A tyrosine in a loop of the target, a DUF1805 domain-containing protein, lay at the heart of the binding site, with side chains from all four helices of a 65-residue minibinder gathered around it. Every structure and every effect on binding described here was computed, and none was measured.

Target: MAQVEVEINGKKEQGFEIPLPTAPLVGVYSSNGFVMCGYLNLSAAEKLGVSAAMVKGVKTVDDLLKASIQGMTKKAEEKGVKIGMTGKEALSLLS

Starting binder: SEEEAEELAKQLQEVMASMSEETREKFEYFYNDPDADEEAFEKFVASDPKNEKFQSLIFKFIAAL

This is the structural model for those sequences.
Amino acid sequence: MAQVEVEINGKKEQGFEIPLPTAPLVGVYSSNGFVMCGYLNLSAAEKLGVSAAMVKGVKTVDDLLKASIQGMTKKAEEKGVKIGMTGKEALSLLS
Amino acid sequence: SEEEAEELAKQLQEVMASMSEETREKFEYFYNDPDADEEAFEKFVASDPKNEKFQSLIFKFIAAL
Repeated sequence: MAQVEVEINGKKEQGFEIPLPTAPLVGVYSSNGFVMCGYLNLSAAEKLGVSAAMVKGVKTVDDLLKASIQGMTKKAEEKGVKIGMTGKEALSLLS
Repeated sequence: SEEEAEELAKQLQEVMASMSEETREKFEYFYNDPDADEEAFEKFVASDPKNEKFQSLIFKFIAAL
């Protein structure tokens, strides 16, 4: 896998890119939640009680940061994450 | 740990490689299509133990970071 460092709100956070036979597993995580590609099952994330948001069709961490949030758990919504904001904006609320 | 995350990444690759082409195509559909039904995705994941294992490994991977 590849790890990609990103800066969110002046903090260095870690992104990951895992090549798979189809589309890659892509995400960025912080101490208070994560944003991830469309492999994420939001119902499962909700049951686990995590702060998570999902974007569609991304292939790199850079794609994810620019992509539009398509769904999130209630804990992420409580932190201000909304449908349509960018992955970078969502991560700044989760940082 | 990074070592745990690397091992889980390998397991993710192995599980997806073990899936049928049809199953991988369905994952790609749900991966890309913003109009894809979340309930249909949940049912798709539940229909095969390999799909459930893939999801479980994702969450274990995140927890290992």

That tyrosine was Y39. The target also offered a nonpolar patch around F16, I18 and L20, a helix bearing A44, A45 and L48, and accessible loop backbone at P24 and from K56 to V58. Each mutant was made from, and compared with, the best binder up to that point, called the working design.

## F59G in helix 4

Binder F59, which rested against target L40, A44, A45 and L48, was swapped for glycine. The modelled interaction got weaker. G59 made no lasting contact, and nearby binder Q55 lost its hydrogen bond to the backbone of target N41. Removing the ring probably uncovered a nonpolar surface, and glycine may also have loosened the helix.

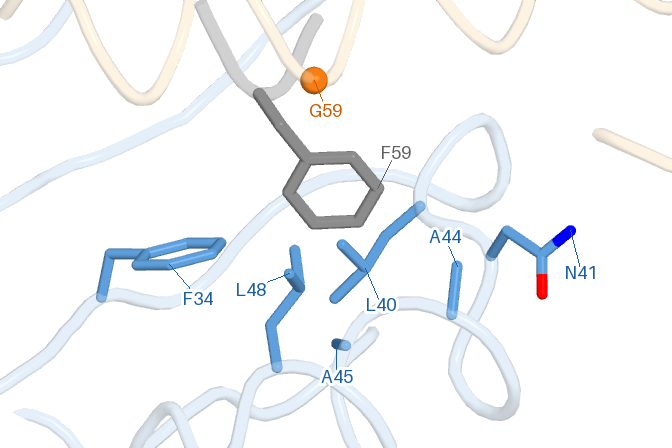
F59G beside target L40, A44, A45 and L48, with the old side chain in gray, the new residue in orange and target residues in blue. The close-ups each come from a single predicted structure, whose polar contacts are dashed; the text goes by what most predictions agree on, which may be fewer bonds.

## Q13E+A36E in helix 1 and a loop

Binder Q13 touched target I18 and L20 and hydrogen-bonded to the P19 backbone, while binder A36 only grazed target K56. Swapping both for glutamate was predicted to be tolerated, and the working design stayed as it was. E13 kept only the L20 contact, and E36 remained peripheral. Glutamate lacks glutamine's hydrogen-bond donor, but the lost bond seemed dispensable in this pairing.

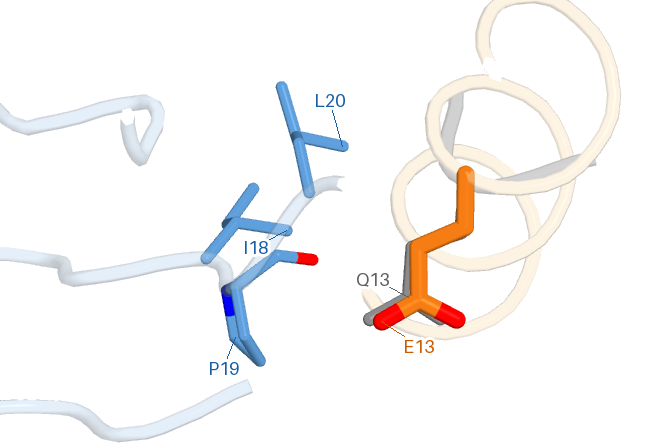
Q13E with target I18, P19 and L20.

## L12E+F30I in helices 1 and 2

This mutant altered binder L12, which lightly brushed target I18, L20 and L25, and binder F30, whose backbone hydrogen-bonded to target K56. It came out behind in the prediction. Both new residues made only marginal contact, the K56 bond disappeared, and binder Y31 lost its bonds to target P24 and G57. A charge beside nonpolar residues or a disturbed helix 2 could have been responsible; the swaps were not tested separately.

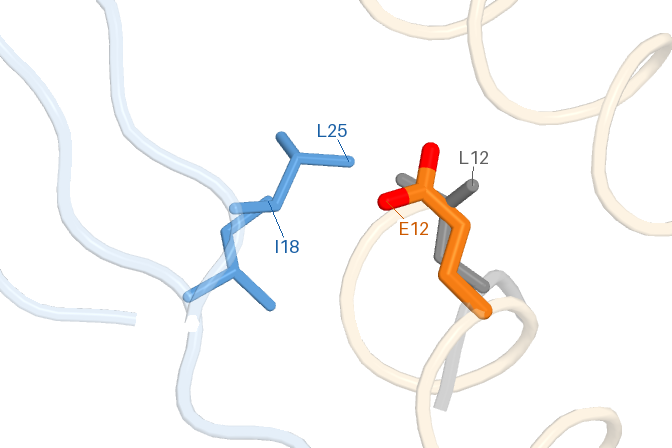
L12E near target I18 and L25.

## E42H in helix 3

Histidine replaced binder E42, which formed a hydrogen bond with target S43 and a salt bridge with target K47. Predicted binding hardly moved, and the swap was not kept. H42 simply leaned on S43, with neither polar link. Such links often contribute little where water competes for them, which may have been the case here.

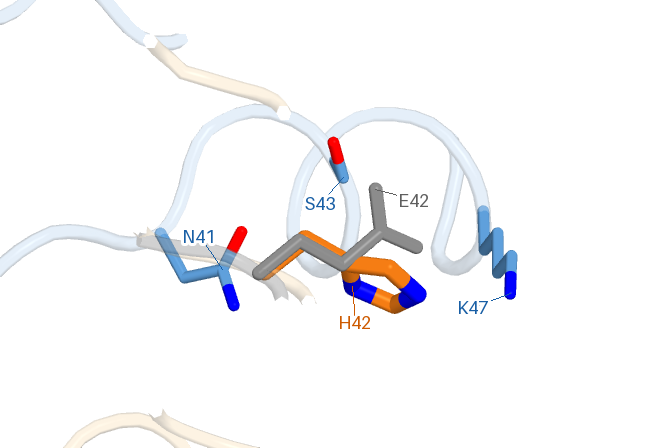
E42H with target N41, S43 and K47.

## E6V in helix 1

Binder E6, lying against target M1, became valine. The mutant came out about level in the prediction and was set aside. The shorter V6 scarcely reached M1, suggesting that this contact with the end of the target chain counted for little.

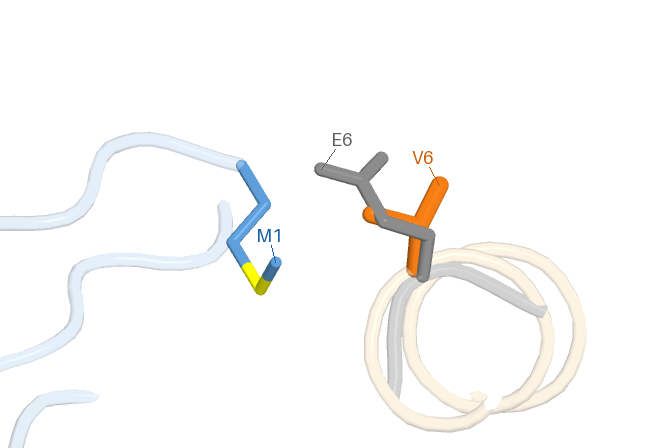
E6V next to target M1.

## Q55I in helix 4

Isoleucine replaced binder Q55, which touched target N41 and hydrogen-bonded to the backbone of Y39 and N41. The swap was predicted to boost binding and entered the working design. I55 still lay against N41, without the hydrogen bonds. Binder M16 and F61 gained contacts with target T22 and L25, respectively, while binder I58 drew away from target Y39. A nonpolar side chain may have filled this space at a lower cost of shedding water than the amide.

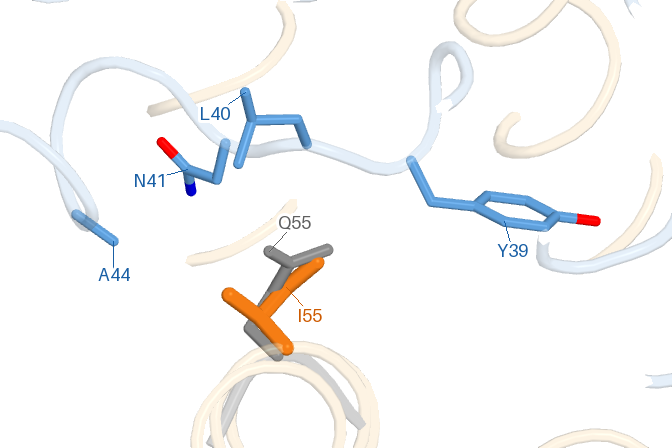
Q55I among target Y39, L40, N41 and A44.

## R24W in helix 2

Binder R24, which rested on target T22, was swapped for tryptophan. This was predicted to be severely damaging. The mutant could not be placed reliably on the target, so no contacts were available to explain the result. Possibly a rigid, bulky ring did not fit where the flexible arginine had.

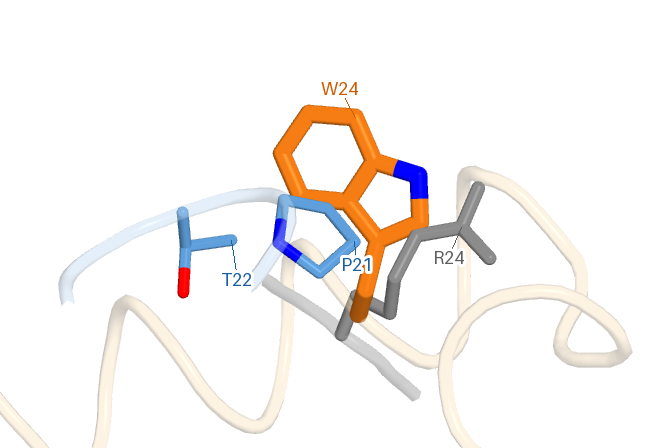
R24W by target P21 and T22.

## F54Y in helix 4

Binder F54 contacted both L20 and Y39 of the target, and the swap to tyrosine added only a hydroxyl. The modelled interaction got much weaker. Y54 retained Y39 but lost L20; binder M16 also parted from target L20 and T22, and binder F41 from target Y39. The hydroxyl probably found neither room nor a partner in a snug nonpolar cluster, and displaced its neighbours.

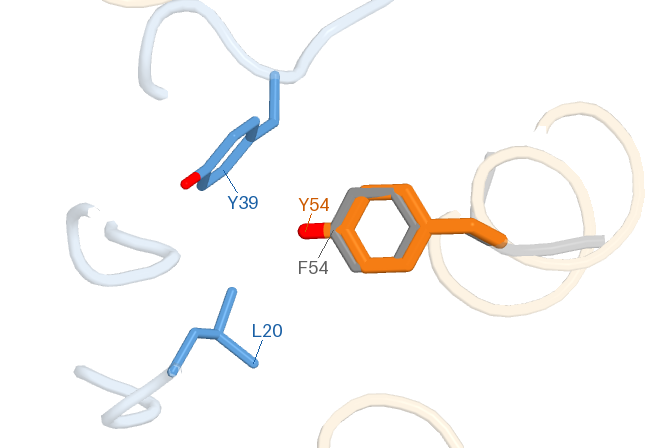
F54Y with target L20 and Y39.

## F30D+Y31Q in helix 2

Adjacent binder residues changed together here. F30 bonded through its backbone to target K56. Y31 nestled among target A23, P24, C37, G38, Y39, G57 and V58, hydrogen-bonding to the backbone of P24 and V58 and, through its own backbone, to G57. The pair of swaps was predicted to diminish binding.

The bonds made by the binder's main chain survived, but Q31 lay only against C37, G38 and Y39 and lost the P24 and V58 bonds. Glutamine likely filled this recess less well than a ring, although D30 may have shared the blame.

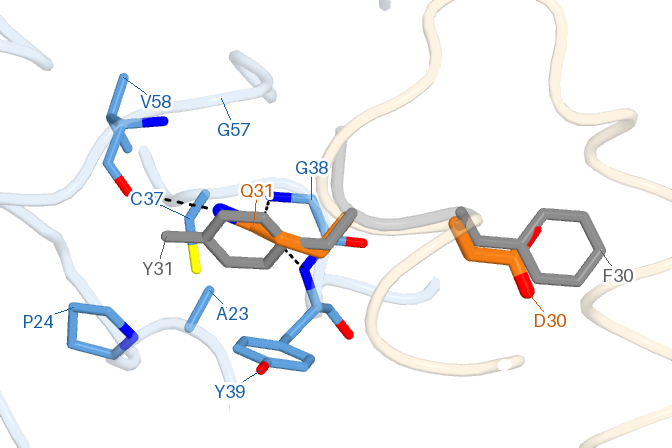
F30D+Y31Q with target A23, P24, C37 to Y39, G57 and V58.

## Y31H in helix 2

Binder Y31, with those same contacts across the target loops, was next swapped alone for histidine. The mutant came out ahead in the prediction and became the working design. H31 gave up V58 but kept the P24 and G57 hydrogen bonds and still touched A23, C37, G38, Y39 and G57. Binder E28 now reached target T22 and the A23 backbone, and binder N32 met target G57. The smaller ring may have preserved a flat, hydrogen-bonding shape while letting helix 2 settle closer.

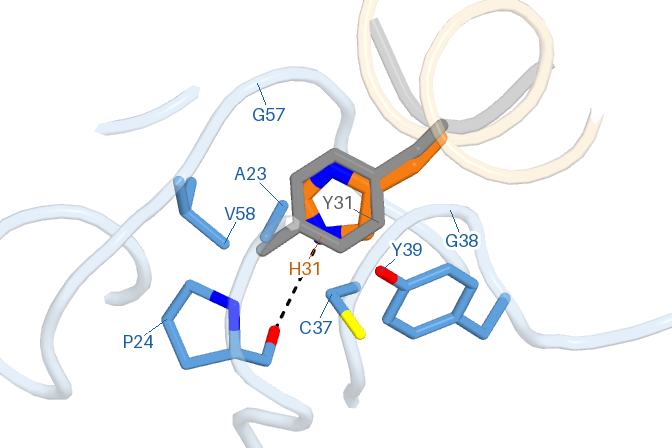
Y31H amid target A23, P24, C37 to Y39, G57 and V58.

## A36L+F61D in a loop and helix 4

Leucine replaced binder A36, at the fringe of target K56, and aspartate replaced binder F61, which covered target M1, F16 and I18. The mutant fell far behind in the prediction. L36 picked up target M54, but D61 lost F16 and hardly reached M1 or I18. Trading an aromatic ring for a charge on a nonpolar patch was the likelier cause, though neither swap was tested alone.

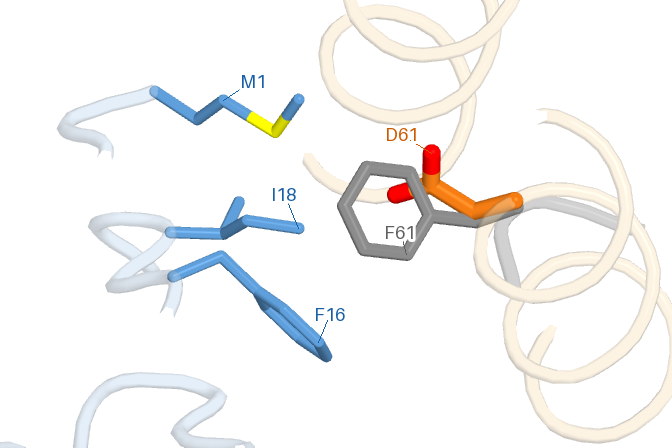
F61D facing target M1, F16 and I18.

## N32R in helix 2

Binder N32, in contact with target G57, became arginine. The modelled interaction stayed about as strong, and N32 was retained. R32 only skimmed target K56 and G57, and binder H31 lost its bond to target P24. Neither that bond nor close contact at position 32 appeared essential.

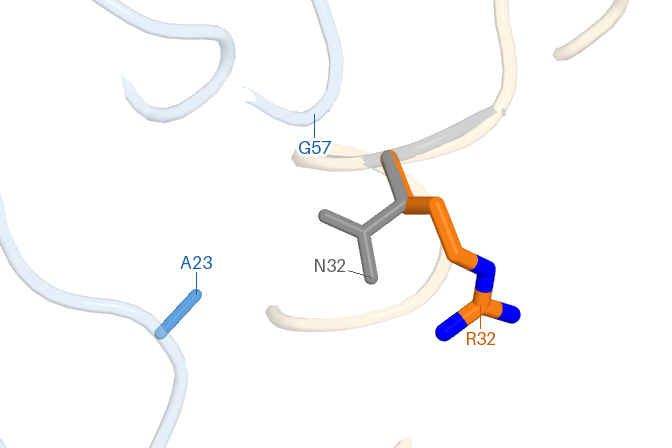
N32R near target A23 and G57.

## I62L in helix 4

Binder I62, which touched target F34, was swapped for its isomer leucine. The change was predicted to be tolerated but was not carried forward. L62 reached target F16 as well as F34, so either branching pattern seemed adequate for this aromatic surface.

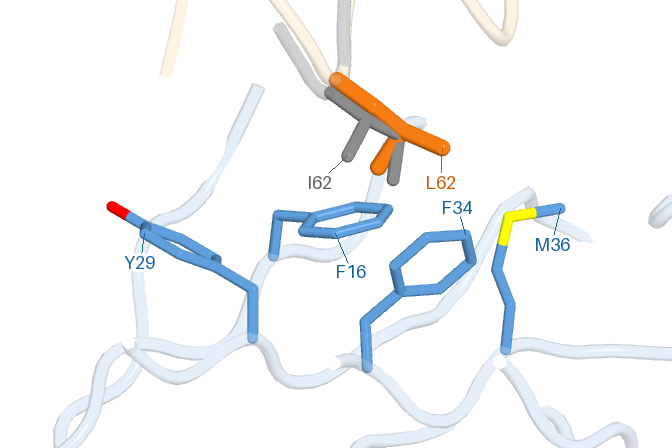
I62L with target F16, Y29, F34 and M36.

## A9Y+E28I in helices 1 and 2

Before these swaps, binder A9 sat against target M1 and I18, and binder E28 touched target T22 and hydrogen-bonded to the A23 backbone. Together they were predicted to diminish binding sharply. Y9 contacted target I18 and L20 and bonded to the P19 backbone, the very contacts that binder Q13 now lost. I28 kept T22 but not the hydrogen bond. The large ring probably crowded out Q13, though the loss at position 28 could also have mattered.

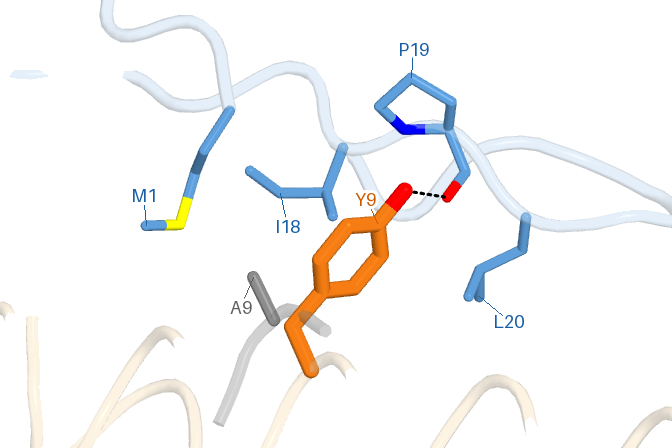
A9Y alongside target M1, I18, P19 and L20.

## E38Q+F41Y in helix 3

Binder E38, which lay against target L42, became glutamine, and binder F41, against target Y39 and N41, became tyrosine. The combination was predicted to be advantageous, and both swaps joined the working design. Q38 made only glancing contacts, whereas Y41 kept the ring's partners and added a hydrogen bond to the Y39 backbone. That bond was a plausible source of the gain, since this hydroxyl found a partner on the target as the one at position 54 had not. Removing the charge at position 38 may also have helped.

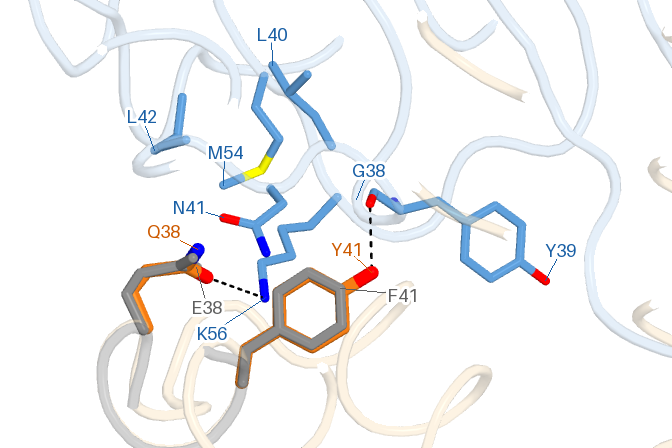
E38Q+F41Y with target G38 to L42, M54 and K56.

## L65I at the C-terminus

Isoleucine replaced binder L65, which rested on target F16. Predicted binding was essentially unchanged, and leucine stayed. I65 touched target Y29 as well, but an added contact at a presumably mobile chain end may have been worth little.

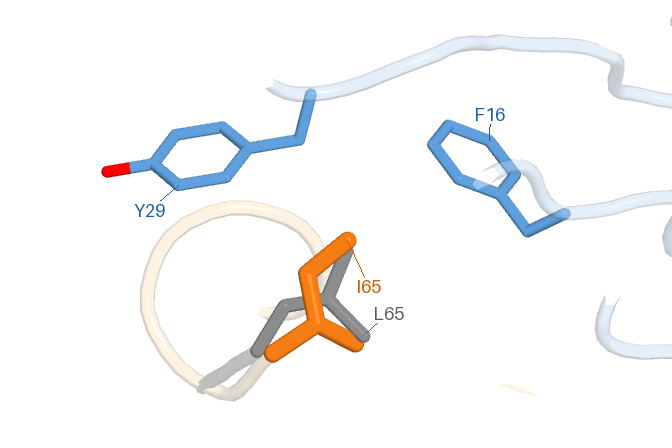
L65I beside target F16 and Y29.

## What the predictions favored

The best design carried Y31H+E38Q+F41Y+Q55I. It came out far ahead of the starting binder in the prediction, with a confidently modelled interface.

Final binder: SEEEAEELAKQLQEVMASMSEETREKFEYFHNDPDADQEAYEKFVASDPKNEKFISLIFKFIAAL

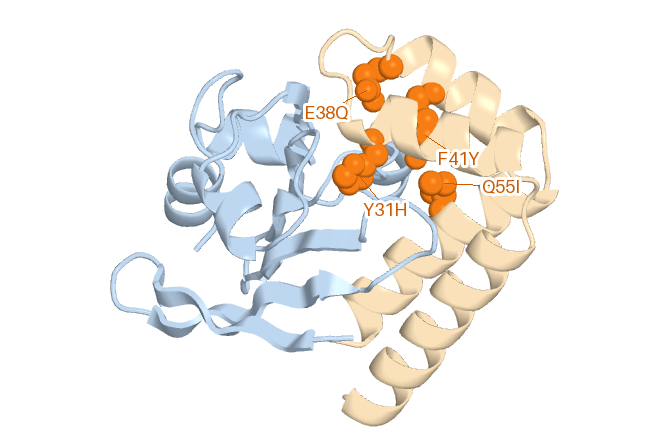
The final complex, with the target in pale blue, the binder in pale orange and the side chains changed by Y31H+E38Q+F41Y+Q55I as orange spheres.

The predictions favored a nonpolar face on binder helix 4: F54 against target L20 and Y39, I55 against N41, F59 against the surface from L40 to L48, and probably F61 against F16 and I18. Around target Y39 they favored rings able to hydrogen-bond to backbone, with histidine the best residue tried at binder position 31, and tyrosine at 41 in company with glutamine at 38. Binder positions 6, 13, 32, 42, 62 and 65 accepted the swaps tried without clear benefit.

The changes to avoid, by the same predictions, were a hydroxyl at binder position 54, tryptophan at 24 and glycine at 59. Paired swaps cast less certain suspicion on acidic residues at 12 and 61, bulk at 9 and loss of the ring at 31. Overall, the modelled site preferred its nonpolar patches covered without crowding, and polar rings placed where its loops offered them a partner.